Designing a minibinder for a YlqD family protein

The target is a YlqD family protein from Desulfitobacteriaceae, or possibly one domain of it: MSSITIFRQILIKELITEGSKSNTTKQINKEINNVMDELKKFEDNKTKALTEASLRGSDQNQLDRFRQQFENNSSSYHLQRDELLQKLEAVSQFKIGEEIVLASVEGPYELQIGQTLQEATVAEIIIKDGIVVEIRNC

The starting binder has 74 residues: SSEEARRLLRRVLRALRREARRAGEEEARRLRRGIRFVRSLLRVAGVLTRRSVMRALILNANSPRFFRILRRFA

Predicted starting complex, target first:
Amino acid sequence: MSSITIFRQILIKELITEGSKSNTTKQINKEINNVMDELKKFEDNKTKALTEASLRGSDQNQLDRFRQQFENNSSSYHLQRDELLQKLEAVSQFKIGEEIVLASVEGPYELQIGQTLQEATVAEIIIKDGIVVEIRNC
Amino acid sequence: SSEEARRLLRRVLRALRREARRAGEEEARRLRRGIRFVRSLLRVAGVLTRRSVMRALILNANSPRFFRILRRFA
Repeated sequence: MSSITIFRQILIKELITEGSKSNTTKQINKEINNVMDELKKFEDNKTKALTEASLRGSDQNQLDRFRQQFENNSSSYHLQRDELLQKLEAVSQFKIGEEIVLASVEGPYELQIGQTLQEATVAEIIIKDGIVVEIRNC
Repeated sequence: SSEEARRLLRRVLRALRREARRAGEEEARRLRRGIRFVRSLLRVAGVLTRRSVMRALILNANSPRFFRILRRFA
């Protein structure tokens, strides 16, 4: 009887449930709210800075340059929000019972005579609502 | 196909490495996390599809530069 320990890749997948979709959606919405809060702070600072410049007598060319600088800087916040909306759309398209790849990790495996190369090289762990529910030897 | 998945992962990995060198310290840290994730998927690309890879990458994108890379390959 002969065996040898090797290291193989283990693919970690999540089985989609109503709960997992709900939790992921809540986290993405929380991130969107955080981005919108930061944008509001930035817009308030913009308004304050433009008002102060106008009171100091800045002409329209100077005010237009300030506005452009602020618009350039605010585009990052809008990009972040749009990207989070893309994540939300992707999650909305997940179907209950579908398996989504989360990660790949490496672990030891005792390889024995008679096993296929496929069994020896990849395994899958299926997680449902935080609990391992299936282990597959590919 | 798994060939398509592997090609996508390699292209994304190359782009992430380029952007990590150009990004500020905070975003570079996030991009390096993304690089480790992509490398972990490359090790199992033989059992992945392009679709499953793209979905995983979108969920794990953590910076504006990362999202910009993914839009290119959508």

The site spans strands, a helix and a loop of the target. The binder's second helix lies against target strand residues Gln9 and Ser104, its third meets Phe94, Glu98 and Val101, and its fourth rests on Glu83 and Lys87 in the target helix. Every structure and effect on binding described here is a computer prediction, not a measurement. All mutations are in the binder, and each round is compared with the best design so far.

1. What happens with alanine in place of Leu41, in the second helix? The mutation is predicted to be damaging and is dropped. Leucine only grazes target Val101, yet the variant has no reliable binding pose. Perhaps the larger side chain supports the binder's own fold.

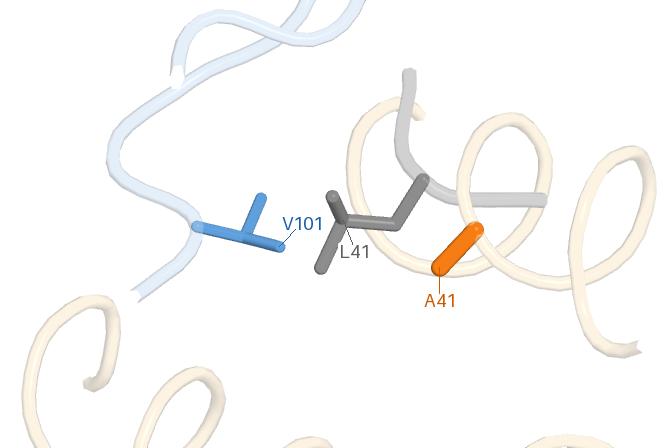
Alanine in place of Leu41 near target Val101, with the old side chain gray, the new one orange and the target blue. Dashes in these pictures mark polar contacts in a single prediction; the text goes by what most predictions agree on, which may be fewer bonds.

2. How does glutamine fare in place of neighboring Ser40? It is predicted to be tolerated, without gain, so serine stays. Both residues rest against target Ser104 and hydrogen-bond with it, which may explain why the longer side chain adds nothing.

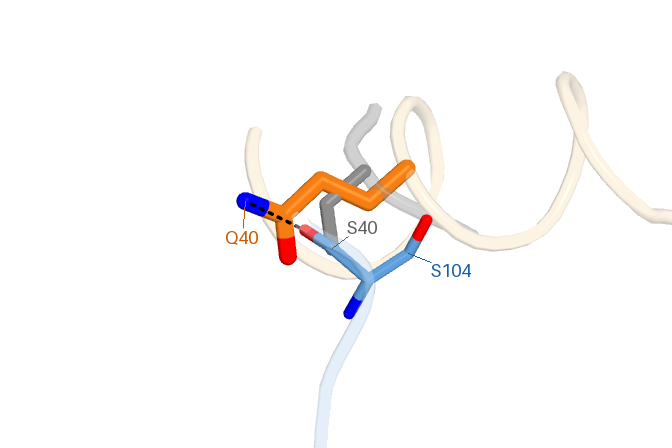
Glutamine in place of Ser40, beside target Ser104.

3. What about alanine in place of Ser40, phenylalanine in place of Val47 and glutamate in place of Ile58? Together they are predicted to be damaging, and none is kept. Ser40 bonds to target Ser104, loop residue Val47 skims target Leu11 and Val122, and Ile58 brushes target Lys87 and Ala90. The variant cannot be placed with confidence, so the lost hydroxyl, added bulk and new charge all remain suspects.

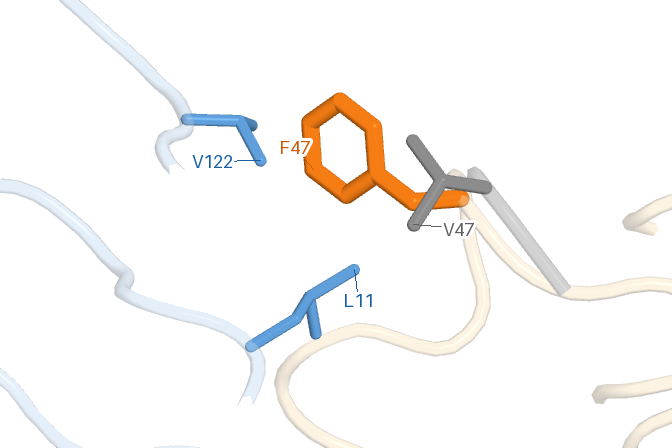
Phenylalanine in place of Val47, with target Leu11 and Val122.

4. What follows from phenylalanine in place of Leu48, glutamate in place of Arg51 and lysine in place of Arg55? This set is predicted to be damaging and is discarded. Leu48 nestles against target Leu11, while both third-helix arginines form salt bridges with target Glu98. Reversing the charge at position 51 could repel Glu98, though there is no dependable pose to check.

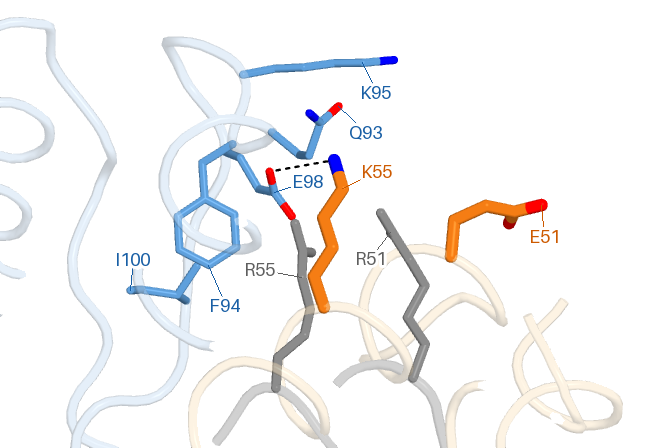
Lysine in place of Arg55 and glutamate in place of Arg51, near target Phe94, Glu98 and Ile100.

5. How does the binder respond to methionine in place of Arg43, glutamine in place of Ser63 and lysine in place of Phe67? The combination, predicted to be damaging, is left behind. Originally Arg43 leans on target Gln9, Ser63 just reaches target Glu83, and Phe67 covers target Glu83 and Lys87. The new arrangement is uncertain, but a lysine beside Lys87 might bring like charges together.

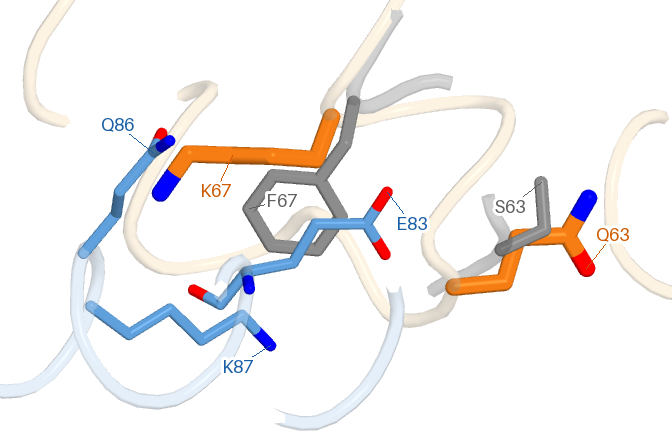
Lysine in place of Phe67 and glutamine in place of Ser63, overlaid on the earlier pose beside target Glu83, Gln86 and Lys87.

6. And glutamate in place of Leu41, with glutamine in place of Phe67? The pair is predicted to be damaging, so the starting design stands. Hydrophobic side chains near target Val101 and Lys87 both turn polar, and no trustworthy pose emerges. Lost nonpolar packing at either position could be responsible.

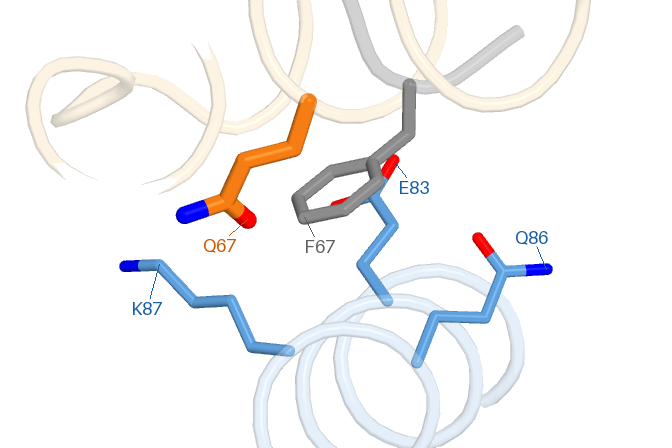
Glutamine in place of Phe67, with target Glu83, Gln86 and Lys87.

7. What does threonine do in place of Ala61, in the loop after the third helix? It is predicted to be advantageous and is carried forward. The backbone hydrogen bond to target Lys87 persists, and threonine's hydroxyl adds another, a plausible source of the gain. Nearby, binder Ile58, Leu59 and Asn60 pick up contacts with target Phe94, Ile100 and Val101 respectively, although Leu59 loses its bond to Lys87.

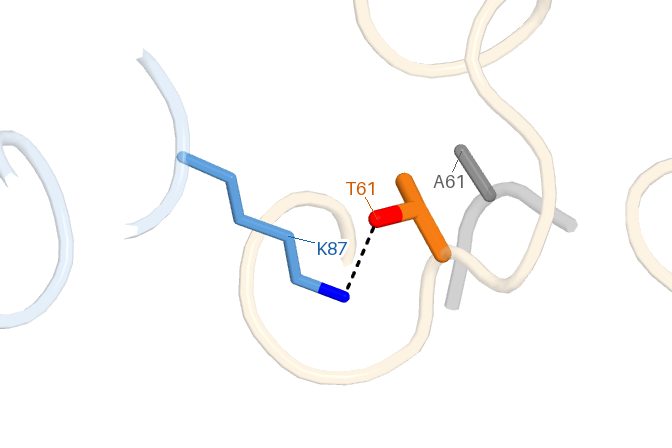
Threonine in place of Ala61, beside target Lys87.

8. What comes of aspartate in place of Asn62, in the same loop? Predicted to be advantageous, it joins the best design so far. Neither residue touches the target steadily, while binder Thr61 trades its side-chain bond to target Lys87 for packing. The contacts offer no clear explanation.

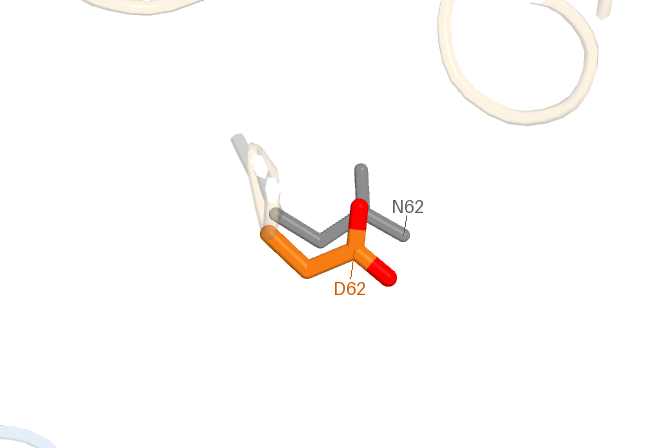
Aspartate in place of Asn62, with no target residue close enough to draw.

9. What is the effect of methionine in place of Arg43, proline in place of Arg55 and histidine in place of Arg68? They are predicted to be severely damaging and are rejected. Arg43 and Arg68 touch target Gln9 and Glu83, while Arg55 lies along target Phe94 and Ile100 and pairs with Glu98. Proline removes that charge and may distort the third helix, but the variant has no credible pose and no mutation is isolated.

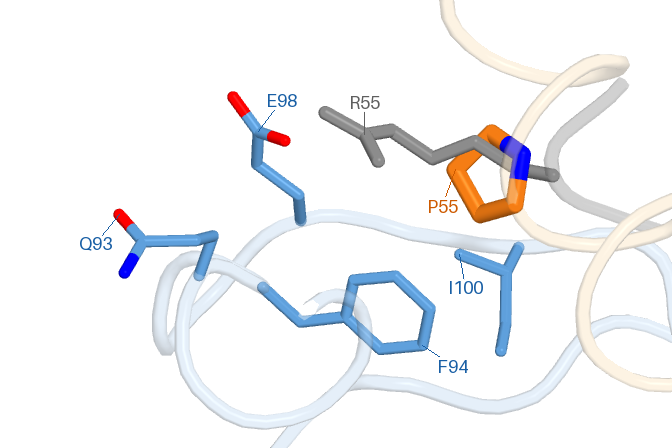
Proline in place of Arg55, near target Phe94, Glu98 and Ile100.

10. How about methionine in place of Leu48 and tyrosine in place of Arg55? These are predicted to be severely damaging too, and neither stays. Leu48 has only a glancing contact with target Val101 at this stage, whereas Arg55 supplies a salt bridge that tyrosine cannot. That loss is a reasonable suspect, though the variant's placement is unresolved.

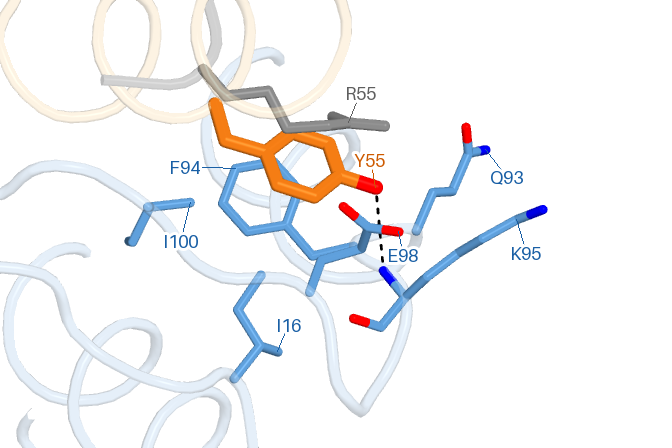
Tyrosine in place of Arg55, near target Phe94, Glu98 and Ile100.

11. What happens with alanine in place of Val44, arginine in place of Val47 and methionine in place of Phe67? The trio is predicted to be advantageous, and all three are kept. Ala44 still fits against target Gln9 and Leu11. Arg47 retains contact with target Val122, reaches Cys138 and hydrogen-bonds to the backbones of Gln118 and Val122. Met67 holds target Gln86 and Lys87 and adds Glu83. Elsewhere, binder Leu48 regains target Leu11, while binder Leu59 leaves Ile100. Arginine's reach and hydrogen-bond donors may help, but the credit belongs to the set.

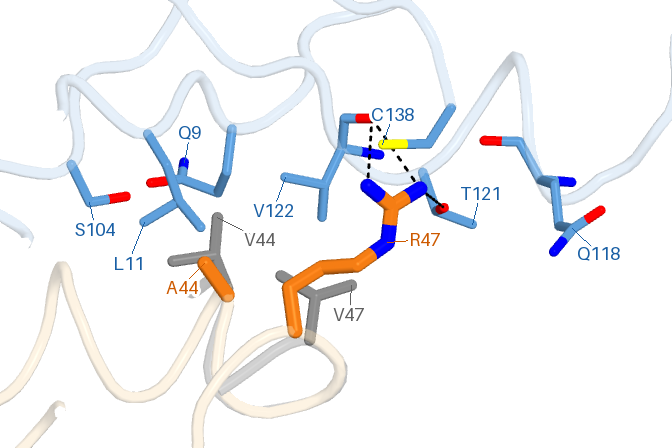
Arginine in place of Val47 and alanine in place of Val44, with target Gln9, Leu11, Gln118, Val122 and Cys138.

12. What about arginine in place of Ser40, glutamate in place of Arg55 and methionine in place of Asp62? The result is predicted to be severely damaging and is set aside. Arg40 still bonds to target Ser104, and position 62 remains marginal. Glu55 stays against target Phe94 and Ile100 but puts a negative charge beside Glu98. Repulsion probably contributes, although binder Phe37 and Leu48 also lose their packing.

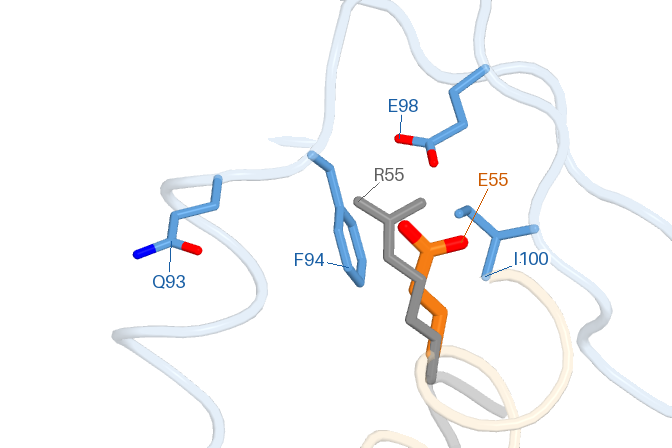
Glutamate in place of Arg55, near target Phe94, Glu98 and Ile100.

13. How do alanine in place of Leu9, glutamate in place of Arg22 and lysine in place of Asn60 fare? They are predicted to be tolerated, making little difference, and are not adopted. The first two sit in the first helix, without lasting target contact. Lys60 gives up asparagine's hydrogen bond to the backbone of target Leu102, suggesting that this bond is dispensable.

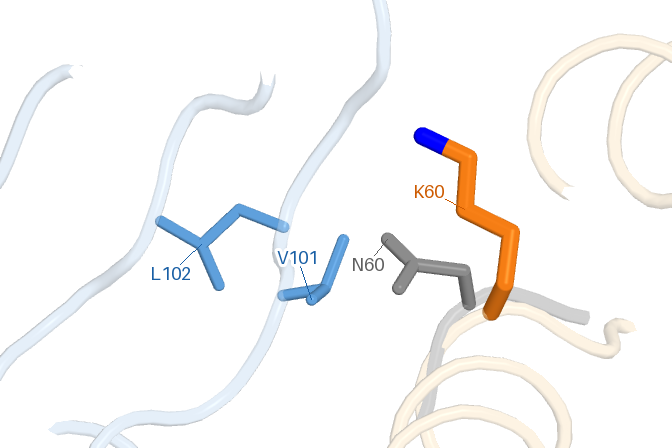
Lysine in place of Asn60, beside target Val101 and Leu102.

14. What if lysine in place of Asn60 comes with valine in place of Gly46? This pairing is predicted to be advantageous and is retained. Lys60 again only skims target Leu102, Val46 lightly meets target Val122, and binder Leu59 recovers its backbone bond to target Lys87. Since lysine brings no evident gain in round 13, valine may be helping by stiffening its loop, though it is not tested alone.

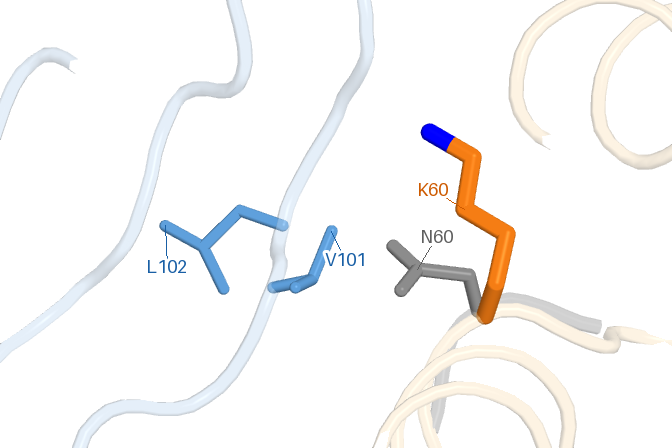
Lysine in place of Asn60, with target Val101 and Leu102.

15. What does valine do in place of Leu59, in the third helix? It is predicted to be damaging, so leucine remains. Valine keeps the backbone bond to target Lys87 and even gains contact with Phe94, so the contacts do not explain the loss. Its branching near the backbone may suit the helix less well.

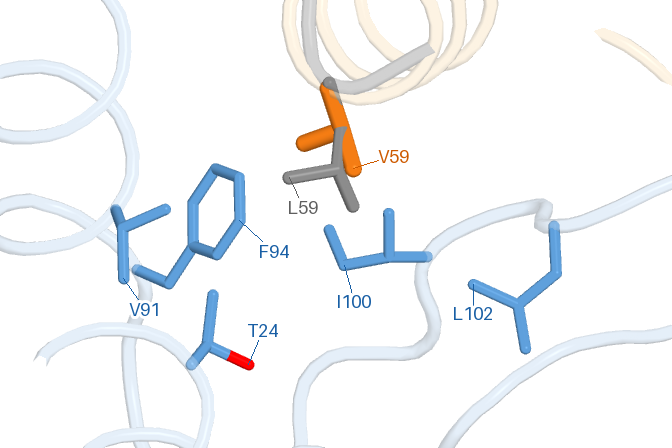
Valine in place of Leu59, near target Val91, Phe94, Ile100 and Leu102.

16. What follows from isoleucine in place of Leu13 and lysine in place of Arg55? The pair is predicted to be tolerated, leaving the best design so far unchanged. Position 13 has no steady target contact either way. Lys55 preserves the salt bridge to target Glu98 and lies against Phe94 and Ile100, so a long, positive side chain seems sufficient. This shifts suspicion in round 4 toward the other two mutations, although the surrounding design differs.

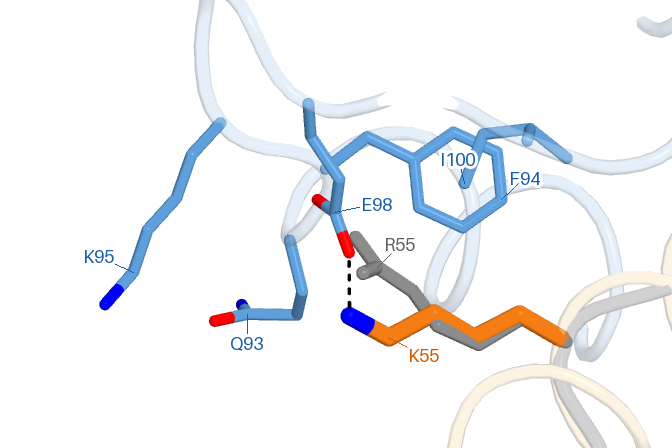
Lysine in place of Arg55, near target Phe94, Glu98 and Ile100.

The best design overall comes from round 14. It carries Ala44, Val46, Arg47, Lys60, Thr61, Asp62 and Met67, has a confidently modelled interface, and is predicted to be far better than the start: SSEEARRLLRRVLRALRREARRAGEEEARRLRRGIRFVRSLLRAAVRLTRRSVMRALILKTDSPRFMRILRRFA

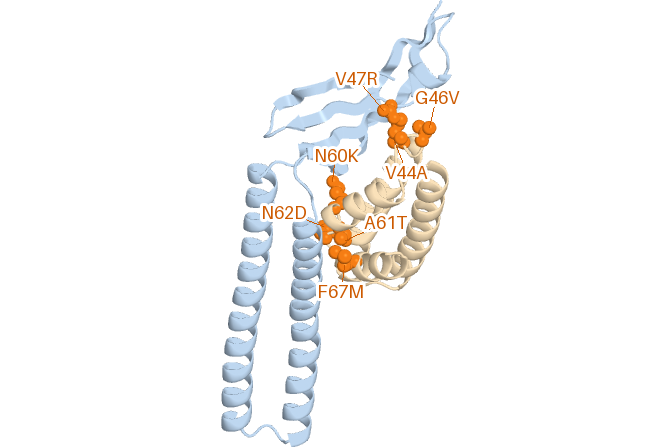
The final complex, with the target pale blue, the binder pale orange and side chains that differ from the start as orange spheres.

What does this target want from a binder? Along its strands, the predictions favor nonpolar packing from binder Phe37, Ala44 and Leu48 against target Leu102, Gln9 and Leu11, with serine or glutamine at binder position 40 bonding to Ser104. They also favor, each as part of a combination, binder Val46 and Arg47 near target Val122. At the target helix, they favor threonine at binder position 61 beside Lys87, aspartate at 62, and a hydrophobic side chain such as methionine at 67. Around target Glu98 and Phe94, they favor long, positive side chains at binder positions 51 and 55.

The predictions argue against shortening binder Leu41 or Leu59. Less certainly, because these mutations come in groups, they argue against polar residues at 67, proline or tyrosine at 55, and a negative charge facing target Glu98.